# Antibody swaps against a phosphopantetheine-binding protein

Our target is a phosphopantetheine-binding protein from Actinomycetes.

Target sequence: MNREQTVEHIRVALSKVLDREIAQLSEDVRLVEDLSLDSTSVIELLMALEDIMGVELDVEDLQPEVFETVASLADYLVT

Starting antibody Fv, with heavy (HC) and light (LC) chains each numbered sequentially: VH: EVQLVESGGGLVQPGGSLRLSCAASGFTSRTDQAHWVRQAPGKGLEWVASIFALLDMTYYADSVKGRFTISADTSKNTAYLQMNSLRAEDTAVYYCARVVSYLAFEYWGQGTLVTVSS VL: DIQMTQSPSSLSASVGDRVTITCRASQSIRDHLAWYQQKPGKAPKLLIYSADNLESGVPSRFSGSRSGTDFTLTISSLQPEDFATYYCQQYNSEPYTFGQGTKVEIK

Predicted structure:
């Protein structure tokens, strides 16, 4: 899966979790600070990404840095 | 079998402090959330505080902000509630609840009684 | 804050009755609503999550439904062990708020 497709999946998942249309999503957007995600929304974001991508994420290797920005989340998902 | 055990309740005077613990066994997850919910005698349920330890995200009801602090020690699978500046209206059974799979409060402890009285 | 208005506050019913409890959210909570059962001196027990999903081990006589911001817990045929207090709770956003409870008593 290429990075452009991964960022698009993140945009779709965030639109669902925030219950609003996100027309464009910069990779430097900070997930918590800029989008005001709470803990429930972070968990829902992971669940939505699993559904969209058709995969199960290994949450036991998650690190906090994964959720810093759209870029860091995309980096985690590509690998 | 999942078990949550609260401890640390007791009788304390107004202005005093207590520290509650919630030890969990039978599950581990990096994405679990711990919650404290209280119930005053004869009253309904009131959410108090939550922590998502992975990102160190904490949340508090307005009634306890500045007085209560939630924390977690993931190596011990234990959540804590430090209660300072206690008031009579803080008298309640304090339940620990955990969210593991569904975002709803799936697991509950037995509760620990906190009584704030002169 | 999201207010959860639960009704009735109490009801009396006989074994075998169909019981319906409603809960209204003051704003959209999507399907992020749970129902809990609590018996005297015991911790709450999760019955329903995501508005209409039955928790494992909960009898099939319990069901939940949603219409917009209106949510309903139904007990199709009340049993002796179902006399308890029931709470709805939203977990859509902090603060996570509970309804005030519905006490189901034996008639």
């Amino acid at each position: 899966m290429n990075r452009e497709q991964t960022v698009e999946h993140i945009r779709v998942a965030l639109s669902k979790v925030l219950d609003r249309e996100i027309a464009q999503l910069s990779e430097d957007v900070r997930l918590v600070e800029d989008l005001s995600l709470d803990s429930t929304s972070v968990i829902e974001l992971l669940m939505a990404l699993e559904d969209i991508m058709g995969v199960e994420l290994d949450v036991e290797d998650l690190q906090p840095e994964v959720f810093e920005t759209v870029a860091s989340l995309a980096d985690y998902l590509v690998t | 079998e999942v078990q949550l055990v609260e401890s640390g309740g007791g009788l304390v005077q107004p202005g005093g402090s207590l520290r509650l613990s919630c030890a969990a066994s039978g599950f581990t997850s990096r994405t679990d959330q711990a919650h404290w919910v209280r119930q005053a005698p004869g009253k309904g349920l009131e959410w108090v505080a939550s922590i998502f330890a992975l990102l160190d995200m904490t949340y508090y009801a307005d009634s306890v902000k500045g007085r209560f602090t939630i924390s977690a020690d993931t190596s011990k699978n234990t959540a804590y509630l430090q209660m300072n500046s206690l008031r009579a209206e803080d008298t309640a059974v304090y339940y620990c609840a955990r969210v593991v799979s569904y975002l709803a409060f799936e697991y509950w402890g037995q509760g620990t009684l906190v009584t704030v009285s002169s | 804050d999201i207010q959860m208005t639960q009704s009735p506050s109490s009801l009396s019913a006989s074994v075998g009755d169909r019981v319906t409890i409603t809960c209204r959210a003051s704003q959209s909570i999507r399907d992020h609503l749970a129902w809990y059962q609590q018996k005297p001196g015991k911790a709450p027990k999760l019955l329903i999550y995501s508005a209409d999903n039955l928790e494992s081990g909960v009898p099939s006589r319990f069901s939940g439904s949603r219409s917009g911001t209106d949510f309903t817990l139904t007990i199709s045929s009340l049993q002796p062990e179902d006399f308890a207090t029931y709470y709805c709770q939203q977990y859509n956003s902090e603060p996570y708020t509970f309804g005030q409870g519905t006490k189901v008593e034996i008639k």

Every structure and effect we discuss comes from computational prediction of the interface, not from measurement.

## HC Thr31→Gly, LC Arg30→Lys/Asn92→Gly

Predicted binding is greatly reduced from the starting design, which remains the current lead. Originally, LC Arg30 forms a salt bridge with the target's Glu44, HC Thr31 grazes its Ile43, Leu46 and Val59, and LC Asn92 has no lasting contact. The mutant cannot be placed reliably on the target. The glycines may loosen their loops, but we cannot single out a cause.

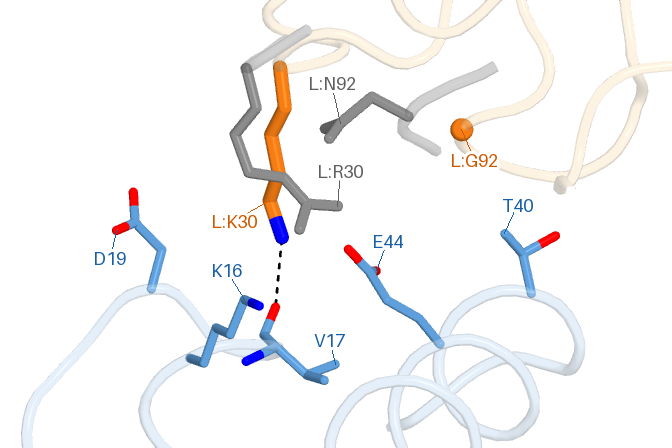
LC Arg30→Lys/Asn92→Gly near target Lys16, Val17, Asp19, Thr40 and Glu44, with old side chains gray, new ones orange and target residues blue. In every panel, a dashed line is a polar contact in that particular model; the description keeps to bonds found in a majority of the models.

## HC Phe52→Met/Tyr59→Phe/Leu103→Met

This mutant is expected to be a weaker binder. In CDR-H2, HC Met52 keeps the phenylalanine's contacts with target Ser39 and Ile43 but misses Val42. HC Phe59, lacking a hydroxyl, gives up the hydrogen bond to the target's Ser39 backbone. In CDR-H3, HC Met103 meets the same partners as leucine, so the CDR-H2 losses are the likelier explanation.

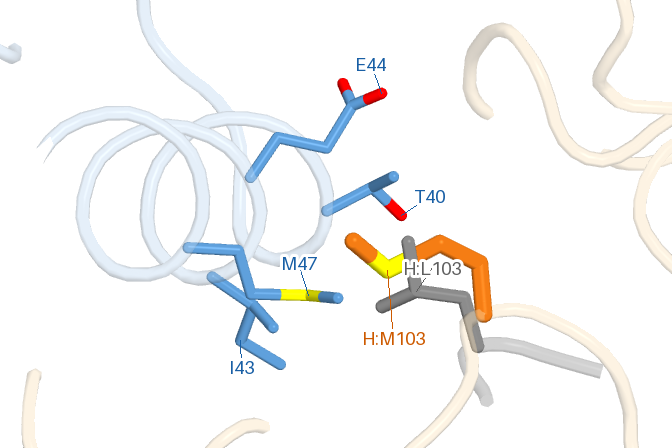
HC Leu103→Met beside target Thr40, Ile43, Glu44 and Met47.

## HC Arg30→Gly/Gln33→Asn

The modelled interface deteriorates sharply. In CDR-H1 of the current lead, HC Gln33 hydrogen-bonds to target Ser39 and rests against Ile43, while HC Arg30 only brushes Val59. Asparagine has less reach and glycine adds flexibility, but with no dependable binding arrangement for this mutant, both explanations are guesses.

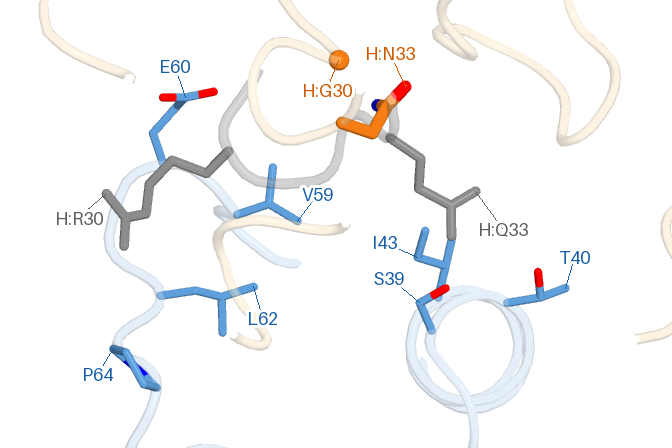
HC Arg30→Gly/Gln33→Asn laid onto the earlier design's pose, near target Ser39, Ile43 and Val59.

## HC Gln33→Ile, LC Glu55→Asp

Predicted binding is improved, and this mutant becomes the current lead. HC Ile33 trades the hydrogen bond to target Ser39 for close packing against that serine, and keeps contact with Ile43. A nonpolar side chain plausibly suits this spot beside the target's isoleucine. LC position 55 has no consistent contact before or after, though an indirect contribution remains possible.

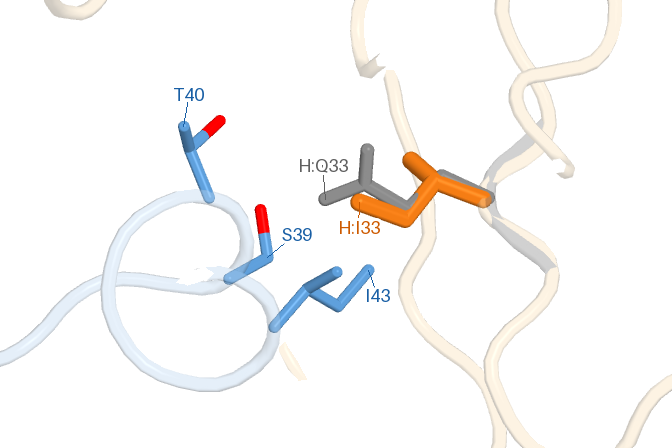
HC Gln33→Ile beside target Ser39, Thr40 and Ile43.

## HC Thr31→Leu/Leu54→Val

Here predicted binding is much weaker. HC Leu31 keeps target Val59 and exchanges Ile43 for Leu46, while HC Val54 keeps Leu62 and adds Val59. That sounds harmless, but look at the neighbours: HC Arg30 loses target Glu60 and its hydrogen bond to the Leu62 backbone, and HC Phe52 loses Val42. The new shapes seem to unseat the surrounding loops.

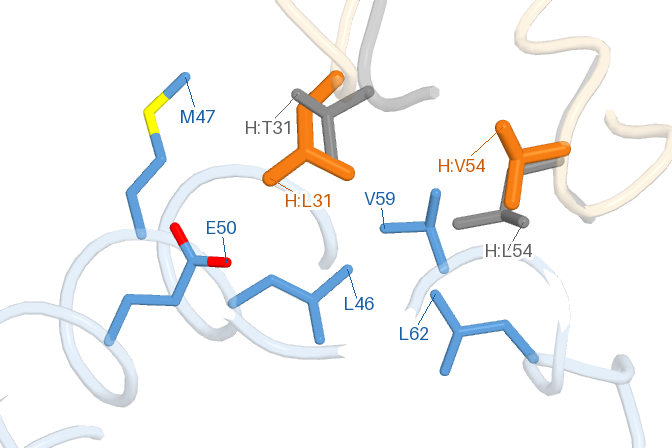
HC Thr31→Leu/Leu54→Val near target Leu46, Val59 and Leu62, with the old binder laid onto the new pose.

## HC Thr31→Phe/Met57→Phe

The mutant is predicted to bind more weakly. HC Phe31 keeps target Ile43 and reaches Met47 instead of Val59. HC Met57 lay against target Val32, Asp38 and Ser39, whereas the stiffer phenylalanine only skims Ser39. HC Arg30 leaves target Glu60 and the Leu62 backbone for salt bridges with Glu50 and Glu56, which apparently do not make up for the losses.

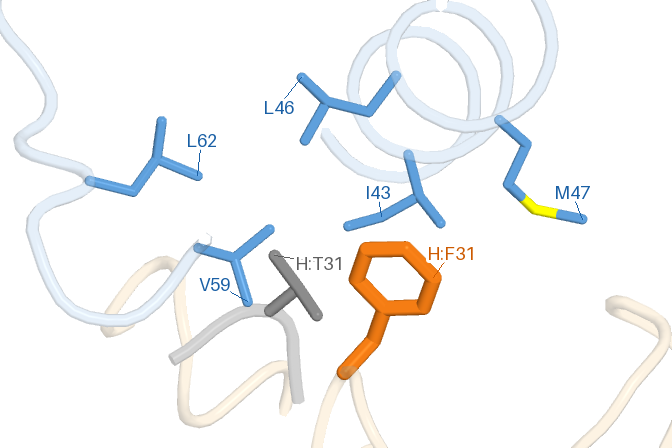
HC Thr31→Phe among target Ile43, Leu46, Met47 and Val59.

## HC Leu54→Glu/Leu103→Tyr

Predicted binding falls steeply. HC Leu54 sat against target Leu62, but glutamate hardly engages that nonpolar area, where a charge is probably unwelcome. The bulkier HC Tyr103 keeps target Ile43 and Glu44 but trades Thr40 for Met47. Again, HC Arg30 loses target Glu60 and Leu62, and HC Phe52 loses Val42.

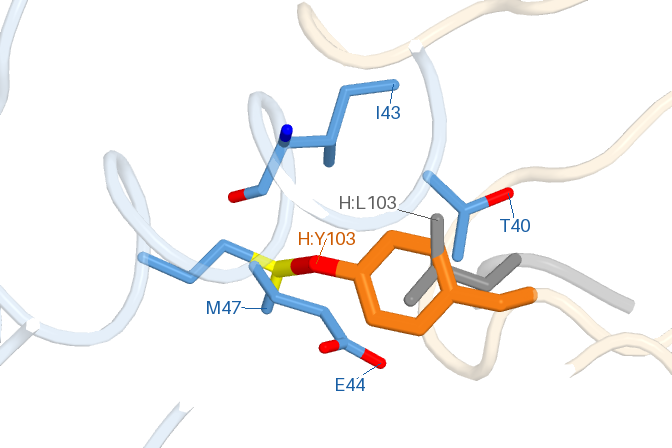
HC Leu103→Tyr beside target Thr40, Ile43, Glu44 and Met47.

## HC Arg30→Lys/Ser101→Glu, LC Tyr91→Trp

The modelled interface improves, and these swaps carry forward in the current lead. HC Lys30 keeps the hydrogen bond to the target's Leu62 backbone and adds one to the Glu60 backbone, as suits an amino group facing carbonyl oxygens. The larger LC Trp91 settles against target Thr40, which tyrosine only brushed. HC Glu101 just reaches target Met47, where serine had no regular partner. Together they appear to outweigh the loss of the LC Arg30 salt bridge to target Glu44.

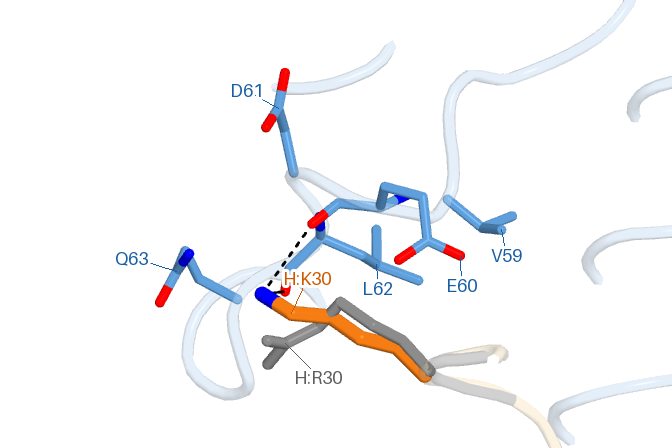
HC Arg30→Lys beside target Val59, Glu60, Asp61, Leu62 and Gln63.

## HC Phe52→Glu/Leu55→Val, LC Glu94→Lys

We expect a far weaker binder. HC Glu52 hydrogen-bonds to target Ser39 and Thr40 but loses Val42. The shorter HC Val55 abandons target Val42, Pro64 and Phe67 for Ile43. LC Lys94 removes a negative charge near target Asp38 and hydrogen-bonds to Thr40. The whole binder shifts, suggesting that these polar contacts cannot replace the hydrophobic fit of CDR-H2.

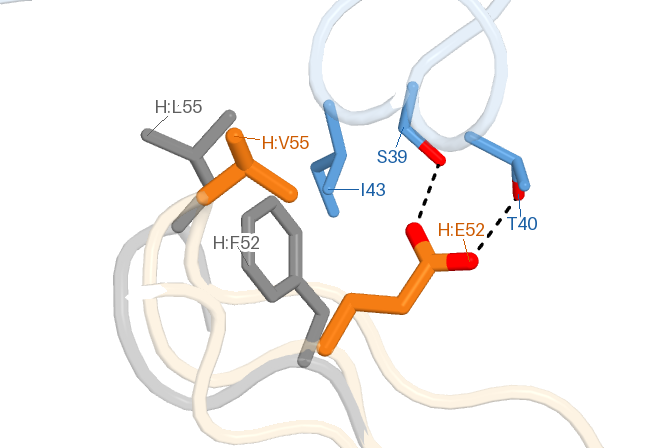
HC Phe52→Glu/Leu55→Val near target Ser39, Thr40 and Ile43, with the old binder laid onto the new pose.

## HC Leu54→Thr/Leu103→Ile

Predicted binding is strongly reduced. In the current lead, HC Leu54 nestles against target Leu62, Pro64 and Phe67; threonine meets Glu60 instead. HC Leu103 covers target Thr40, Ile43 and Glu44, yet isoleucine holds no stable contact. HC Lys30 also loses its backbone hydrogen bonds. Both new side chains branch close to the main chain, which may spoil the fit.

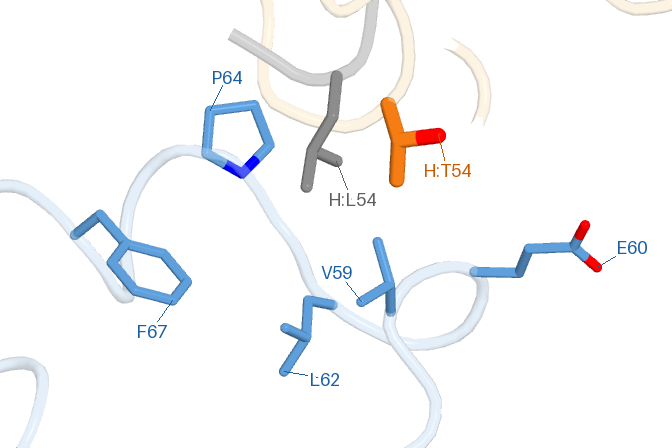
HC Leu54→Thr near target Glu60, Leu62, Pro64 and Phe67.

## HC Phe105→Met, LC Glu94→Tyr

This mutant is predicted to bind more tightly and takes over as the current lead. In CDR-L3, LC Glu94 held a negative charge close to the target's Asp38. Tyrosine removes that likely repulsion, lies against Asp38 and hydrogen-bonds to Ser39. HC position 105 stays out of regular contact, so the tyrosine is the more visible explanation, although it is not tested alone.

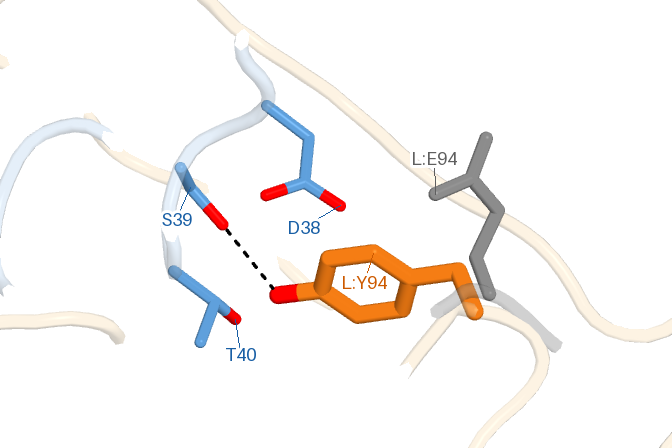
LC Glu94→Tyr beside target Asp38, Ser39 and Thr40.

## HC Leu55→Ile, LC Arg30→Lys

Predicted binding is weaker. HC Ile55 touches target Val42, Pro64 and Phe67, just as leucine does. LC Arg30, which in the current lead hydrogen-bonds to the target's Val17 backbone, becomes a lysine that keeps only the contact with Asp19. That lost bond may matter, as may a subtle change of fit at HC position 55.

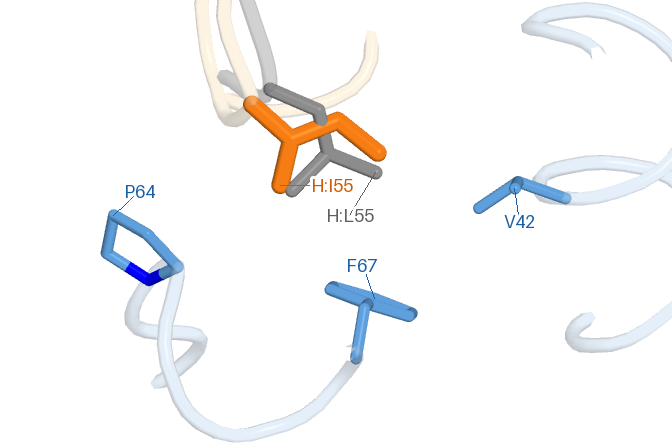
HC Leu55→Ile against target Val42, Pro64 and Phe67.

## HC Lys30→Asn/Leu103→His, LC Tyr94→Asn

The modelled interface deteriorates markedly. LC Asn94 loses the hydrogen bond to target Ser39 and scarcely reaches Asp38. HC Asn30 bonds to the target backbone at Val59 and Leu62, letting go of Glu60. HC His103 keeps leucine's partners but puts a polar ring against target Ile43. Poorer packing at several sites could account for the drop.

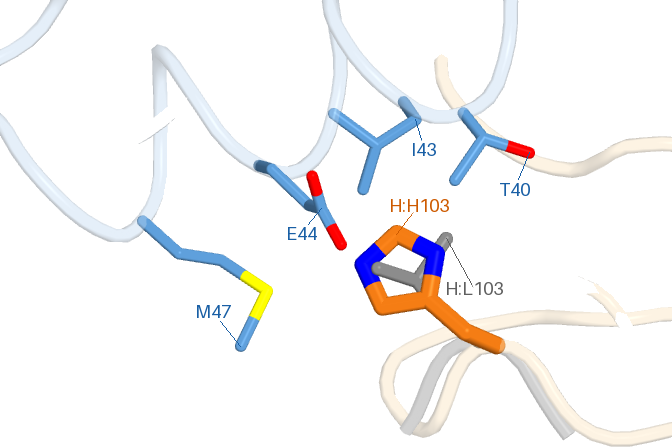
HC Leu103→His beside target Thr40, Ile43, Glu44 and Met47.

## HC Leu54→Gln/Leu103→Glu, LC Tyr94→Thr

Binding is predicted to be far weaker. HC Gln54 leaves target Pro64 and Phe67 and takes over the backbone hydrogen bonds at Glu60 and Leu62 from HC Lys30. HC Glu103 loses target Thr40 and Ile43 and sits near Glu44, probably repelling it. LC Thr94 bonds to target Asp38 through its backbone but misses Ser39.

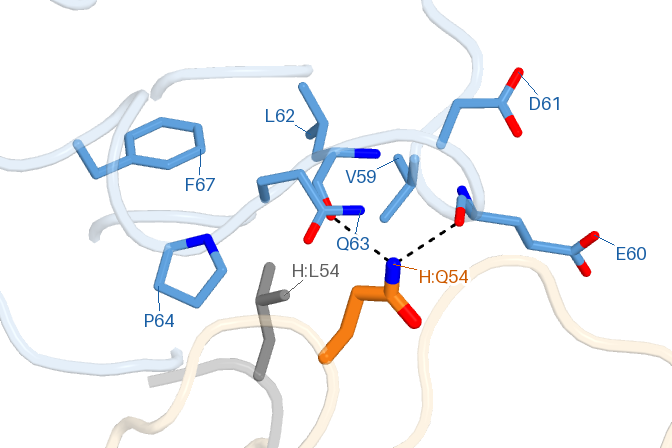
HC Leu54→Gln near target Glu60, Leu62, Pro64 and Phe67.

## LC Trp91→His/Tyr94→Glu

Predicted binding is reduced. The smaller LC His91 makes only glancing contact with target Thr40. LC Glu94 hydrogen-bonds to target Asp38, Ser39 and Thr40, but brings negative charge back beside Asp38. Although LC Arg30 regains its salt bridge to target Glu44, lost aromatic packing and renewed repulsion seem to count for more.

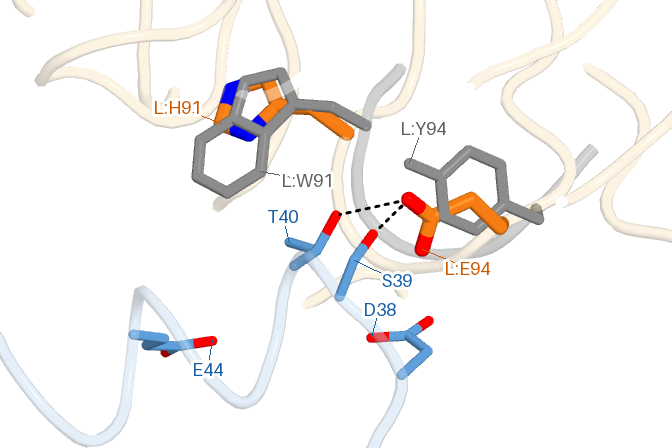
LC Trp91→His/Tyr94→Glu beside target Asp38, Ser39, Thr40 and Glu44.

## HC Phe52→Gln, LC Tyr94→Lys

This mutant is expected to bind much more weakly. HC Gln52 hydrogen-bonds to the target's Ser39 backbone but loses Val42 and Ile43. LC Lys94 replaces tyrosine's packing and hydrogen bond with a salt bridge to target Asp38. Even a well-matched charge apparently cannot compensate for removing these aromatic rings.

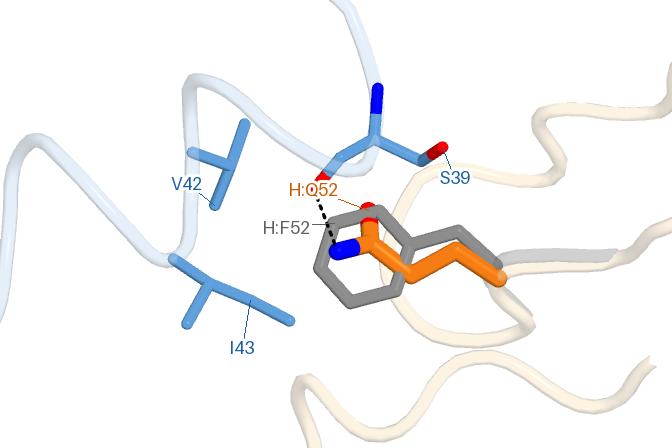
HC Phe52→Gln beside target Ser39, Val42 and Ile43.

## HC Thr31→His/Leu54→Gly/Glu101→Met

We see a large drop in predicted binding. HC His31 keeps target Val59 and adds Ile43, while HC Met101, like glutamate, only skims Met47. HC Gly54 has no side chain to cover target Leu62, Pro64 and Phe67, and HC Lys30 loses its backbone hydrogen bonds. The missing leucine is the likeliest cause.

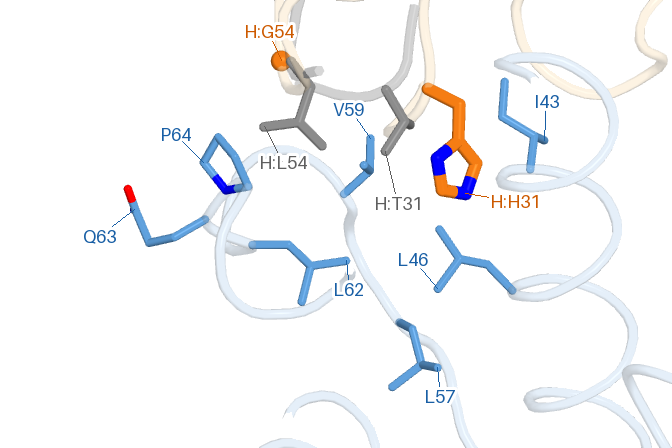
HC Thr31→His/Leu54→Gly near target Ile43, Val59, Leu62 and Pro64.

## What this target wants from a binder

The best design overall carries HC Arg30→Lys/Gln33→Ile/Ser101→Glu/Phe105→Met and LC Glu55→Asp/Tyr91→Trp/Glu94→Tyr. It is predicted to bind far more tightly than the starting design, with a confidently modelled interface.

Final sequence: VH: EVQLVESGGGLVQPGGSLRLSCAASGFTSKTDIAHWVRQAPGKGLEWVASIFALLDMTYYADSVKGRFTISADTSKNTAYLQMNSLRAEDTAVYYCARVVEYLAMEYWGQGTLVTVSS VL: DIQMTQSPSSLSASVGDRVTITCRASQSIRDHLAWYQQKPGKAPKLLIYSADNLDSGVPSRFSGSRSGTDFTLTISSLQPEDFATYYCQQWNSYPYTFGQGTKVEIK

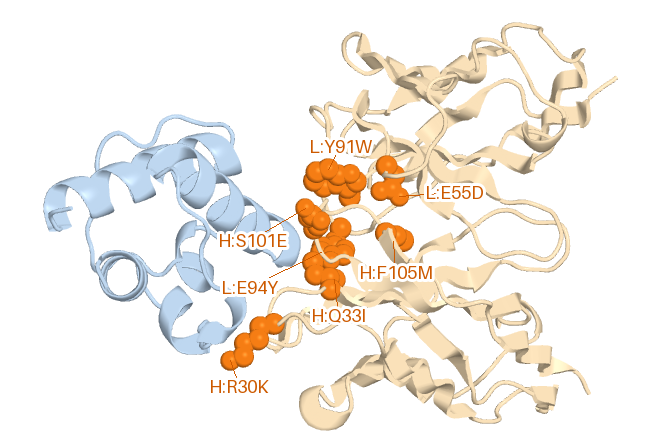
The whole final complex, with the target pale blue, the binder pale orange and side chains that differ from the start as orange spheres.

Because the swaps come in groups, each preference is an inference. The predictions favor a hydrophobic centre: HC Ile33 and Phe52 over the target helix bearing Ser39 and Ile43, HC Leu54 and Leu55 against target Pro64 and Phe67, flexible HC Met57 by target Val32, and HC Leu103 across target Thr40, Ile43 and Glu44.

Around it, they favor aromatics that pack or hydrogen-bond: HC Tyr59 and LC Tyr94 at target Asp38 and Ser39, and LC Trp91 and Tyr96 at target Thr40. At the edges, they favor long hydrogen-bond donors, with HC Lys30 reaching the target backbone at Glu60 and Leu62, and LC Arg30 at Val17.

The predictions disfavor negative charge beside target Asp38 or Glu44, bulky replacements for HC Thr31, and exchanging central hydrophobic packing for polar contacts. Shape appears to matter too, since mutants that put valine or isoleucine in place of the central leucines all have weaker predicted binding.